The target was UDP-N-acetylmuramoyl-L-alanyl-D-glutamate-2,6-diaminopimelate ligase from the Parcubacteria group, possibly a single domain of it: MIKIVIVNNFQENRINQLIQRVFSKNFPTEILVTHINNLKNVILGNNNLYVIYNSDDDSINKIIKEIDCQKIDFGFNDEADFKVSDANITNDAINFKLNFKGNSVPIWLKNDSHTNNADEIYNFLSIICAGNLLGLNIIEISESLNG

The starting binder was a nanobody: QVQLVESGGGLVQAGGSLRLSCAVSGRDVNKRSMGWFRQAPGKEREFVATIAANGSATLYADSVKGRFTISRDTAKNMVFLQMNSLKIEDTALYYCAVSTRTGSYLSTSVDGYDYWGQGTQVTVSS

The two are predicted to dock like this:
């Protein structure tokens, strides 16, 4: 049964790959990624679902506020529930500090992506946020992301 | 309909400083993240720095972090790049760019930007 919905308009295929990498063994049916325009159909009045979204994107912000659901957001903005700071991108790695409920956790992830490195930060944040809501600690999620 | 004009480039000795400016005009530019990119002769255009629409978040290429600072003045529709401790390797044509998306969305890829200036040349000599 679906418990978490990740909203993403541009990276759905990549996020699905990451969902399978991290969650397929222990949470095979709990997480779905969808475009914002499909979100109401996915929820179908079930306001107990957690919806995870990128609050740096105003096109999502405009729509999500009108939907009755439990909301968890991520981004670089100061009000994000999962906030990124001190981000660095090199040929080999993406690293940043993740700020969540007063904690600051250093994250190191392989950079074997080829196109938009900032998008990959957002993709990783989606997975980290979902995994934490399912009870995984940040280190477990990071290790699974690195494979 | 979005126009960007870079200025502040020039010749500077290694170890010196320059401040680049970008005047931006057009609809809703104050609602978009802005970036600086550069292109050395014979190389591809590369990411330098980006700043969120409200100025609250920044991201830098590893090669410039600690030496360069991006800032913006939203009221004046200006974006700046303060470049300190300049190296010969910083020699390039520097471009200002406007993000394809509104909000605080940050991108390090050329594909994340719709509108570009003509560039301002920075030349660092020994």
């Amino acid at each position: 049964m679906i418990k978490i919905v990740i909203v993403n308009n541009f990276q759905e295929n990549r996020i699905n790959q990451l969902i399978q990498r991290v969650f397929s063994k222990n949470f095979p049916t709990e997480i779905l990624v969808t475009h914002i325009n499909n979100l109401k159909n996915v929820i179908l009045g079930n306001n107990n679902l957690y919806v995870i979204y990128n609050s740096d994107d105003d096109s999502i912000n405009k729509i999500i506020k009108e939907i009755d659901c439990q909301k968890i957001d991520f981004g670089f903005n100061d009000e994000a529930d999962f906030k990124v700071s001190d981000a660095n991108i090199t040929n080999d790695a993406i690293n940043f500090k993740l700020n969540f409920k007063g904690n600051s956790v250093p994250i190191w992830l392989k950079n074997d992506s080829h196109t938009n490195n900032a998008d990959e930060i957002y993709n990783f944040l989606s997975i980290i946020c979902a995994g934490n809501l399912l009870g995984l600690n940040i280190i477990e999620i990071s290790e699974s992301l690195n494979g | 309909q979005v126009q960007l004009v870079e200025s502040g480039g020039g010749l500077v000795q290694a170890g010196g400083s320059l401040r680049l400016s970008c005047a931006v005009s057009g609809r809703d530019v104050n609602k978009r993240s802005m970036g600086w990119f550069r292109q050395a002769p014979g190389k591809e255009r590369e990411f330098v720095a980006t700043i969120a629409a409200n100025g609250s978040a920044t991201l830098y290429a590893d090669s410039v972090k600690g030496r360069f600072t991006i800032s913006r003045d939203t009221a004046k529709n200006m974006v700046f790049l303060q470049m300190n401790s300049l190296k010969i390797e910083d020699t390039a044509l520097y471009y200002c760019a406007v993000s394809t998306r509104t909000g605080s969305y940050l991108s390090t890829s050329v594909d994340g930007y719709d509108y570009w200036g003509q560039g301002t040349q920075v030349t660092v000599s020994s």

The site consisted of target loops bearing Phe10, Asp56 and Phe76, helical Ala118, Asp119 and Tyr122, and strand residues Asn88 and Thr90. The binder's CDR3 ran along target Asp56 and Tyr122, while CDR2 and the framework reached Phe76, Ala87, Asn88 and Thr90. Both chains are numbered sequentially, without an antibody scheme. Every structure and binding outcome here was computed, not measured.

Predicted binding for the Ala57→Gln, Tyr105→Phe and Ser107→Thr variant was weaker than for the starting design, its parent. Phe105 traded a hydrogen bond to target Asp119 for wider packing, and Thr107 bonded to that aspartate instead. Binder Leu59, Asp62 and Lys65 lost their packing, which may have outweighed the gains.

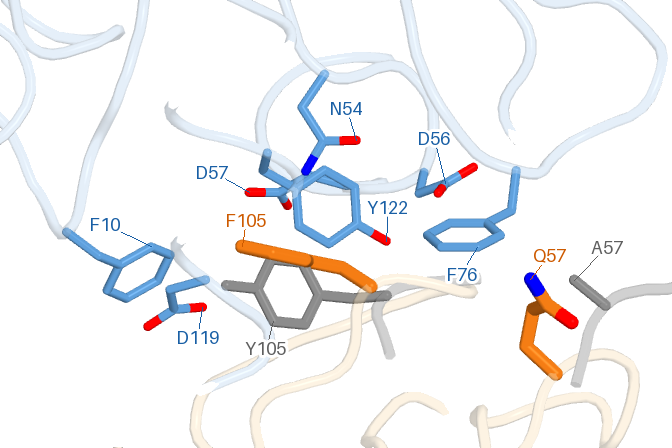
Tyr105→Phe and Ala57→Gln near target Asp56, Phe76 and Tyr122, with old side chains gray, new ones orange and target residues blue. Throughout, dashed lines are the polar contacts of just the one model drawn; a bond that most other predictions lack is treated as absent in the text.

When Tyr105→Val was modeled alone, the complex was stabilized, and this variant became the parent. Valine gave up the hydrogen bond to target Asp119, kept the backbone pairing with Asp56, and packed against Asp56 and Asp57 as well as Tyr122. Close packing apparently mattered more than the hydroxyl.

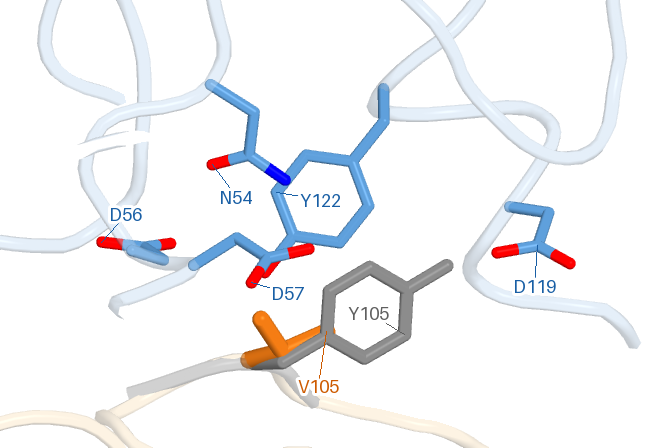
Tyr105→Val with target Asp56, Asp57, Asp119 and Tyr122.

The Ser104→Asp, Leu106→His and Ser107→Gln form was predicted to perform far worse than the parent. The backbone bonds survived, but binder Ala57 left target Phe76. Plausibly, the carboxylate was unwelcome beside target Asp56, and polar histidine suited Phe76 less than leucine had.

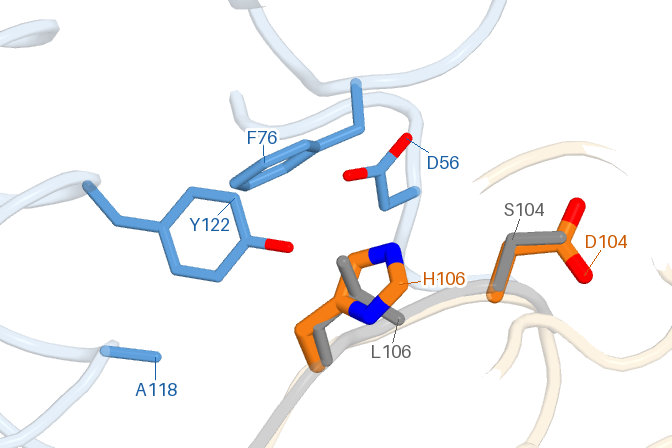
Leu106→His and Ser104→Asp with target Asp56, Phe76 and Tyr122.

With Val105→Ile, Ser107→Arg and Thr108→Leu, the complex was expected to form much less readily. No reliable pose emerged. Thr108 had hydrogen-bonded to the backbone of target Asn116 and Ala118, which a leucine side chain cannot do, though any of the mutations could have been responsible.

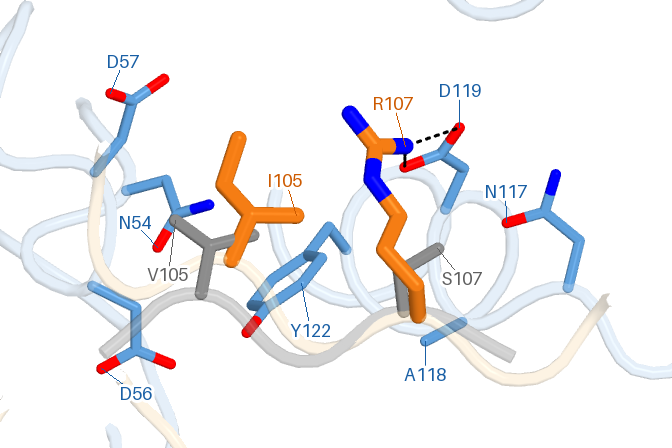
Val105→Ile and Ser107→Arg near target Asp56, Ala118 and Asp119.

Ser56→Arg, Ser104→Asn and Leu106→Ile made a better predicted binder and were carried forward. Where serine had made no lasting contact, Arg56 in CDR2 formed a salt bridge with target Asp78. Asn104 added packing on target Asp56, and Ile106 preserved leucine's contacts. Binder Gly103 gained a backbone bond to target Asp58, although Val105 slipped off Tyr122. The salt bridge was an attractive explanation, but was never tested alone.

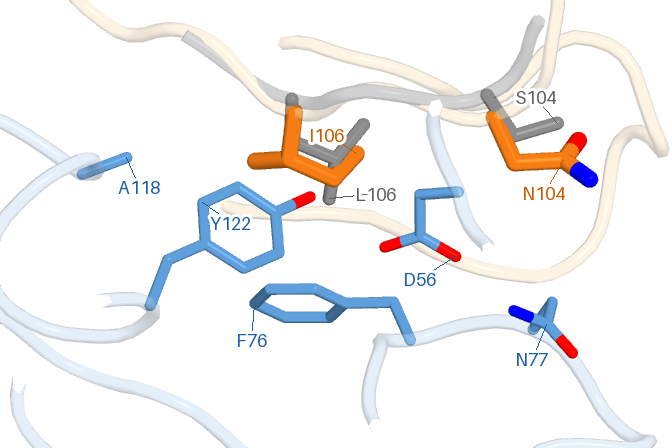
Leu106→Ile and Ser104→Asn with target Asp56, Phe76, Asn77 and Tyr122.

Introducing Ala52→Leu, Gly103→Ser and Asn104→Gly lowered predicted binding sharply. Leu52 reached target Asp56 and Ser103 reached Phe10, but Gly104 scarcely met Asp56. The binder shifted, breaking the salt bridges from its Arg56 to target Asp78 and its Arg101 to Asp57. The new contacts seemed poor compensation.

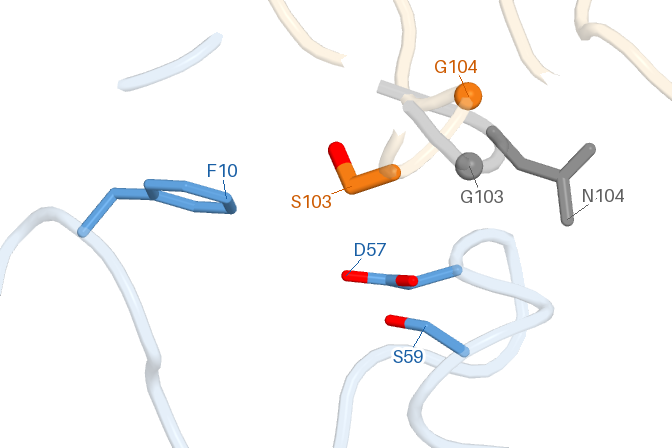
Gly103→Ser and Asn104→Gly near target Phe10 and Asp57, with the parent superimposed on the variant's pose.

Computed binding for the Arg101→Tyr variant fell far below the parent's. Tyrosine still lay against target Phe10 but could not replace the salt bridge to Asp57. As a single mutation, this was good evidence that the position needed charge as well as packing.

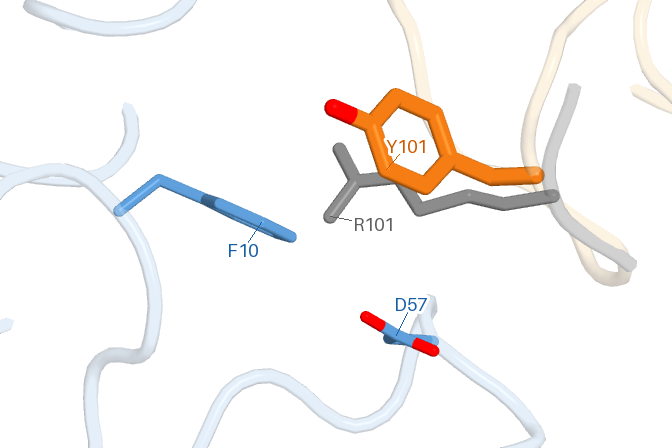
Arg101→Tyr with target Phe10 and Asp57.

When Thr100→Ser was modeled, the complex was essentially unaffected, and the parent was retained. Neither residue engaged the target consistently, so the methyl group had little to offer there.

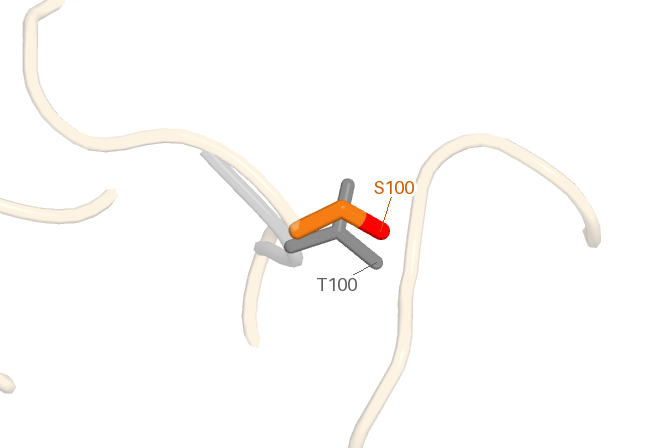
Thr100→Ser, with no target residue close enough to draw.

The Gly103→Arg, Asn104→Asp and Thr108→Val form performed far worse in the predictions, with no dependable pose. It put bulk where glycine had bonded to target Asp58, placed an acid beside Asp56, and removed the hydroxyl near Asn116 and Ala118. Their separate costs could not be distinguished.

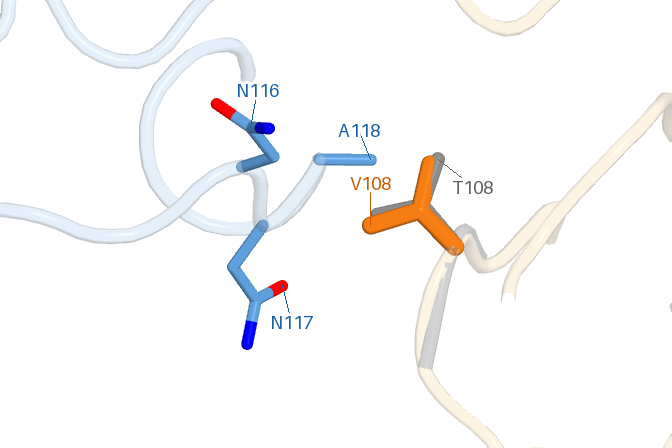
Thr108→Val laid onto the parent's pose, near target Asn116, Asn117 and Ala118.

After Arg101→Met, Asn104→Arg and Thr108→Leu, the complex was predicted to form far less readily. The binder could not be placed with confidence. Methionine lacked the charge for target Asp57 and leucine the hydroxyl for the target backbone, and an arginine near Asp56 did not rescue them.

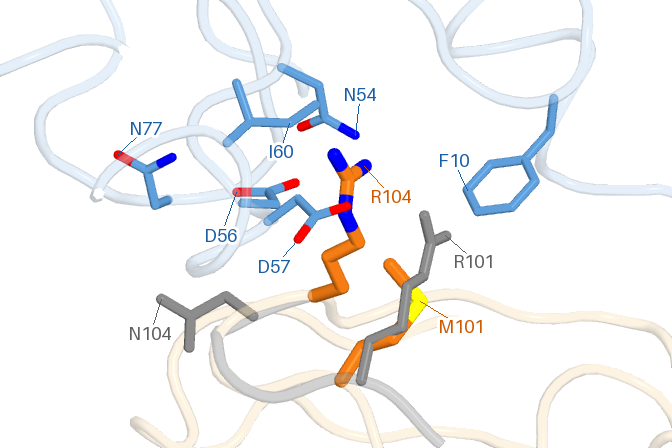
Asn104→Arg and Arg101→Met laid onto the parent's pose, near target Phe10, Asp56 and Asp57.

Relative to the parent, Asn104→Asp, Ile106→Pro and Thr108→Val gave a poorer predicted binder. It docked differently, with Asp104 disengaged, Pro106 bonded through its backbone to target Ala118, and Val108 against Ile89 and Asn116. Charge repulsion and proline's constrained backbone may have disfavored the original arrangement.

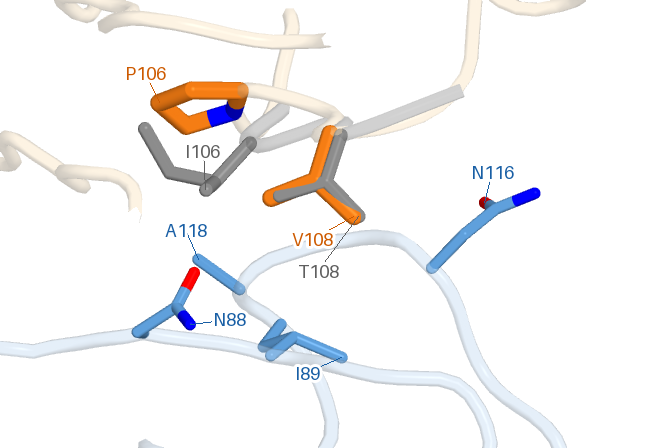
Thr108→Val and Ile106→Pro near target Ile89, Asn116 and Ala118, with the parent superimposed on the variant's pose.

Introducing Asn30→Ser, Val105→Phe and Asp114→Glu raised predicted binding, giving a new parent. Binder positions 30 and 114 had no stable target contact before or after. Phe105 kept the backbone pairing with target Asp56 and exchanged packing on Asp57 for Tyr122. That aromatic contact was the likeliest contributor, which would suggest that phenylalanine's earlier setback came from its companion mutations or the different parent.

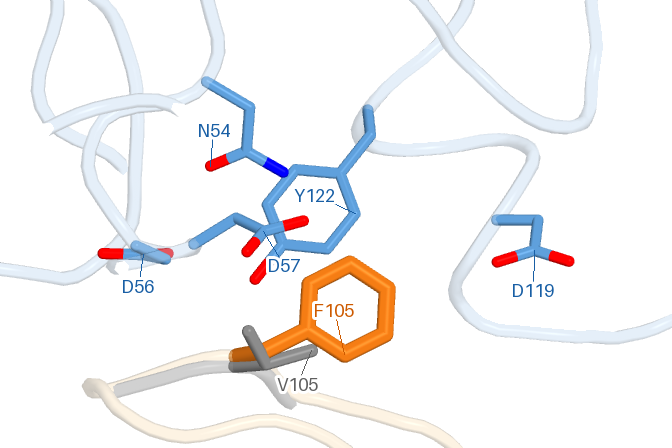
Val105→Phe with target Asp56, Asp57 and Tyr122.

Binding for the Ser33→Ala, Thr102→Ser and Asn104→Gly variant was predicted to be much weaker. Binder position 33 stayed out of contact, but positions 102 to 105 lost their backbone bonds to target Asp58 and Asp56, and Arg101 swapped target Asp57 for Asp119. Glycine's flexibility may have loosened this stretch of CDR3.

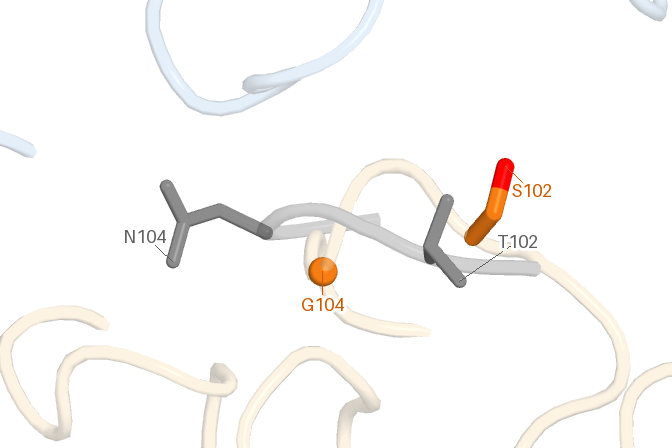
Asn104→Gly and Thr102→Ser, with the parent superimposed on the variant's pose and no target residue close enough to draw.

When Arg56→Glu, Phe105→Tyr and Ser109→Phe were modeled, the complex was destabilized. Tyr105 recovered the hydrogen bond to target Asp119, and Phe109 packed on Asn117. However, Glu56 faced target Asp78 with a like charge, and replacing attraction with repulsion probably cost more than those contacts returned.

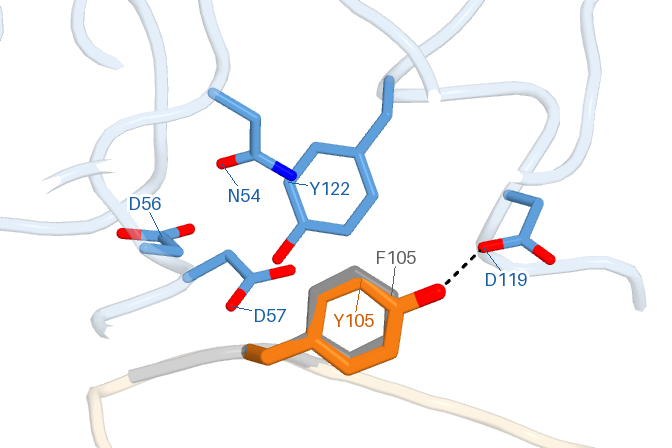
Phe105→Tyr with target Asp56, Asp119 and Tyr122.

The Asn104→Arg, Ile106→Val and Ser109→Gly form was computed to perform far worse than the parent. Without a trustworthy pose, the cause remained uncertain. Arginine may have been too long for asparagine's place against target Asp56 and Asn77, and valine too short to cover Phe76.

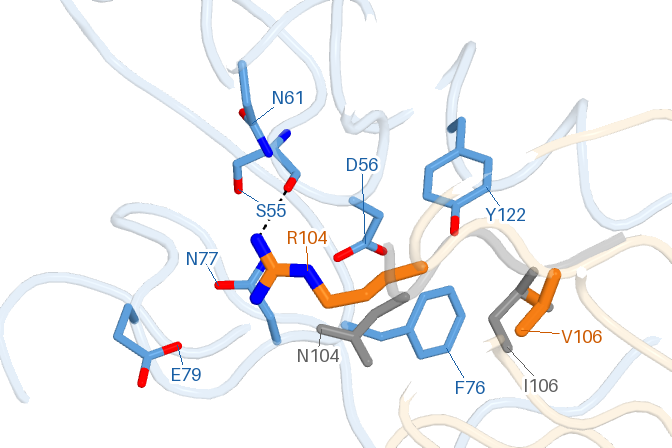
Asn104→Arg and Ile106→Val near target Asp56, Phe76 and Asn77.

With Asn54→Arg, Phe105→Gly and Ser109→Ala, the complex was expected to form much less readily, and no pose was well supported. Binder Asn54 and Ser109 had only grazed the target, so suspicion fell on glycine, which removed the ring lying against target Asp56 and Tyr122.

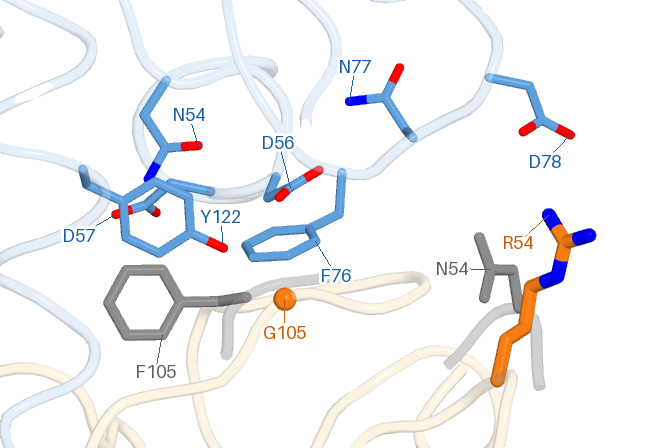
Phe105→Gly and Asn54→Arg near target Asp56, Asp78 and Tyr122.

Arg56→Glu, Gly103→Pro and Ile106→Val made a far poorer predicted binder, with no convincing placement. Beyond reversing the charge near target Asp78 and shortening the side chain on Phe76, they introduced a proline, which has no amide hydrogen, where glycine's backbone had bonded to Asp58.

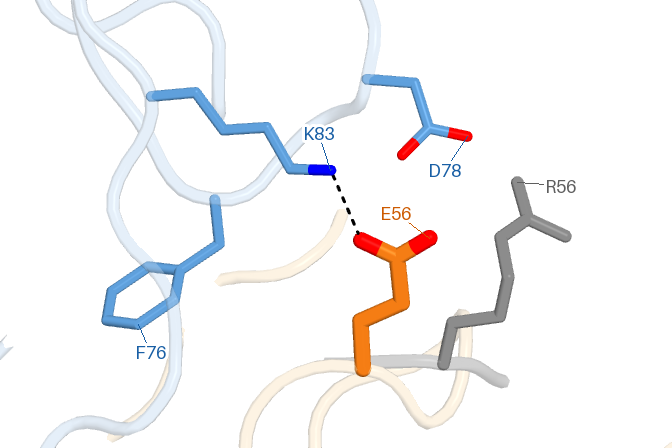
Arg56→Glu near target Phe76, Asp78 and Lys83.

Introducing Ile106→Phe lowered predicted binding greatly. The ring still packed on target Phe76, and the backbone bond to Tyr122 remained. Yet binder Asn104 lost target Asn77, and Lys65 lost its bond to the Ala87 backbone. The extra bulk may have pushed the surfaces apart, though these small changes hardly explained so large a drop.

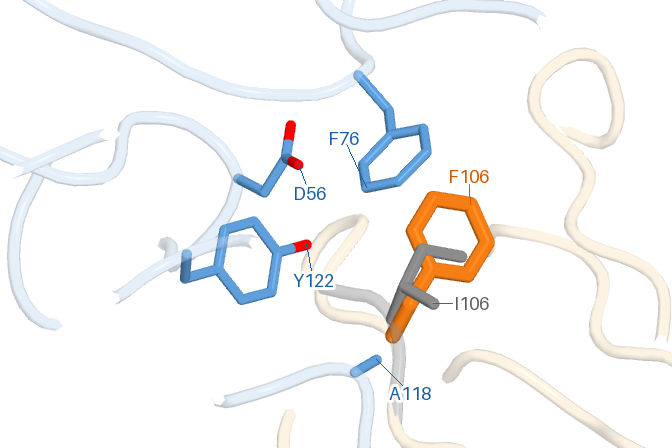
Ile106→Phe with target Phe76, Ala118 and Tyr122.

The best design carried Asn30→Ser, Ser56→Arg, Ser104→Asn, Tyr105→Phe, Leu106→Ile and Asp114→Glu. It was predicted to bind far better than the starting nanobody, with a confidently modeled interface: QVQLVESGGGLVQAGGSLRLSCAVSGRDVSKRSMGWFRQAPGKEREFVATIAANGRATLYADSVKGRFTISRDTAKNMVFLQMNSLKIEDTALYYCAVSTRTGNFISTSVDGYEYWGQGTQVTVSS

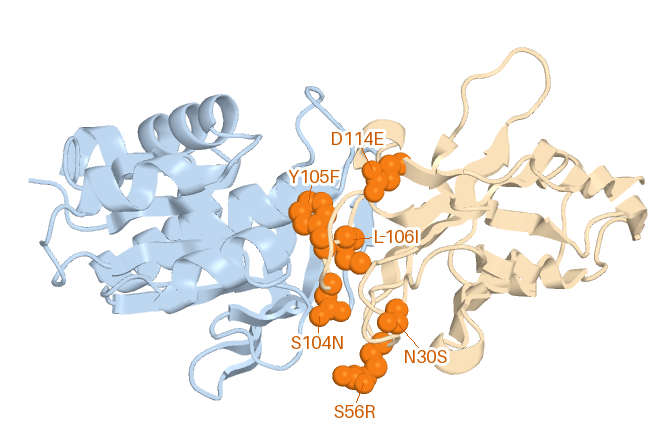
The final complex, with the target pale blue, the binder pale orange and side chains that differ from the start as orange spheres.

Overall, the predictions favored a binder whose CDR3 backbone, from 102 to 105, paired with target Asp58 and Asp56, with arginines on either side: Arg101 against target Phe10 and Asp57, and Arg56 against Asp78. Within that loop they favored glycine at 103, neutral asparagine at 104, hydrophobic valine or phenylalanine at 105 near target Tyr122, leucine or isoleucine at 106 on Phe76, and threonine at 108 for the Ala118 backbone. Binder Ala57, Leu59, Asp62 and Lys65 completed the interface along target Phe76, Ala87, Asn88 and Thr90.

The clearest things to avoid, each seen in a single mutation, were tyrosine in place of Arg101 and phenylalanine at 106. Combined mutations also argued, less directly, against acids at binder positions 56 and 104, glycine at 104 or 105, arginine at 104, and replacing Gly103 or Thr108.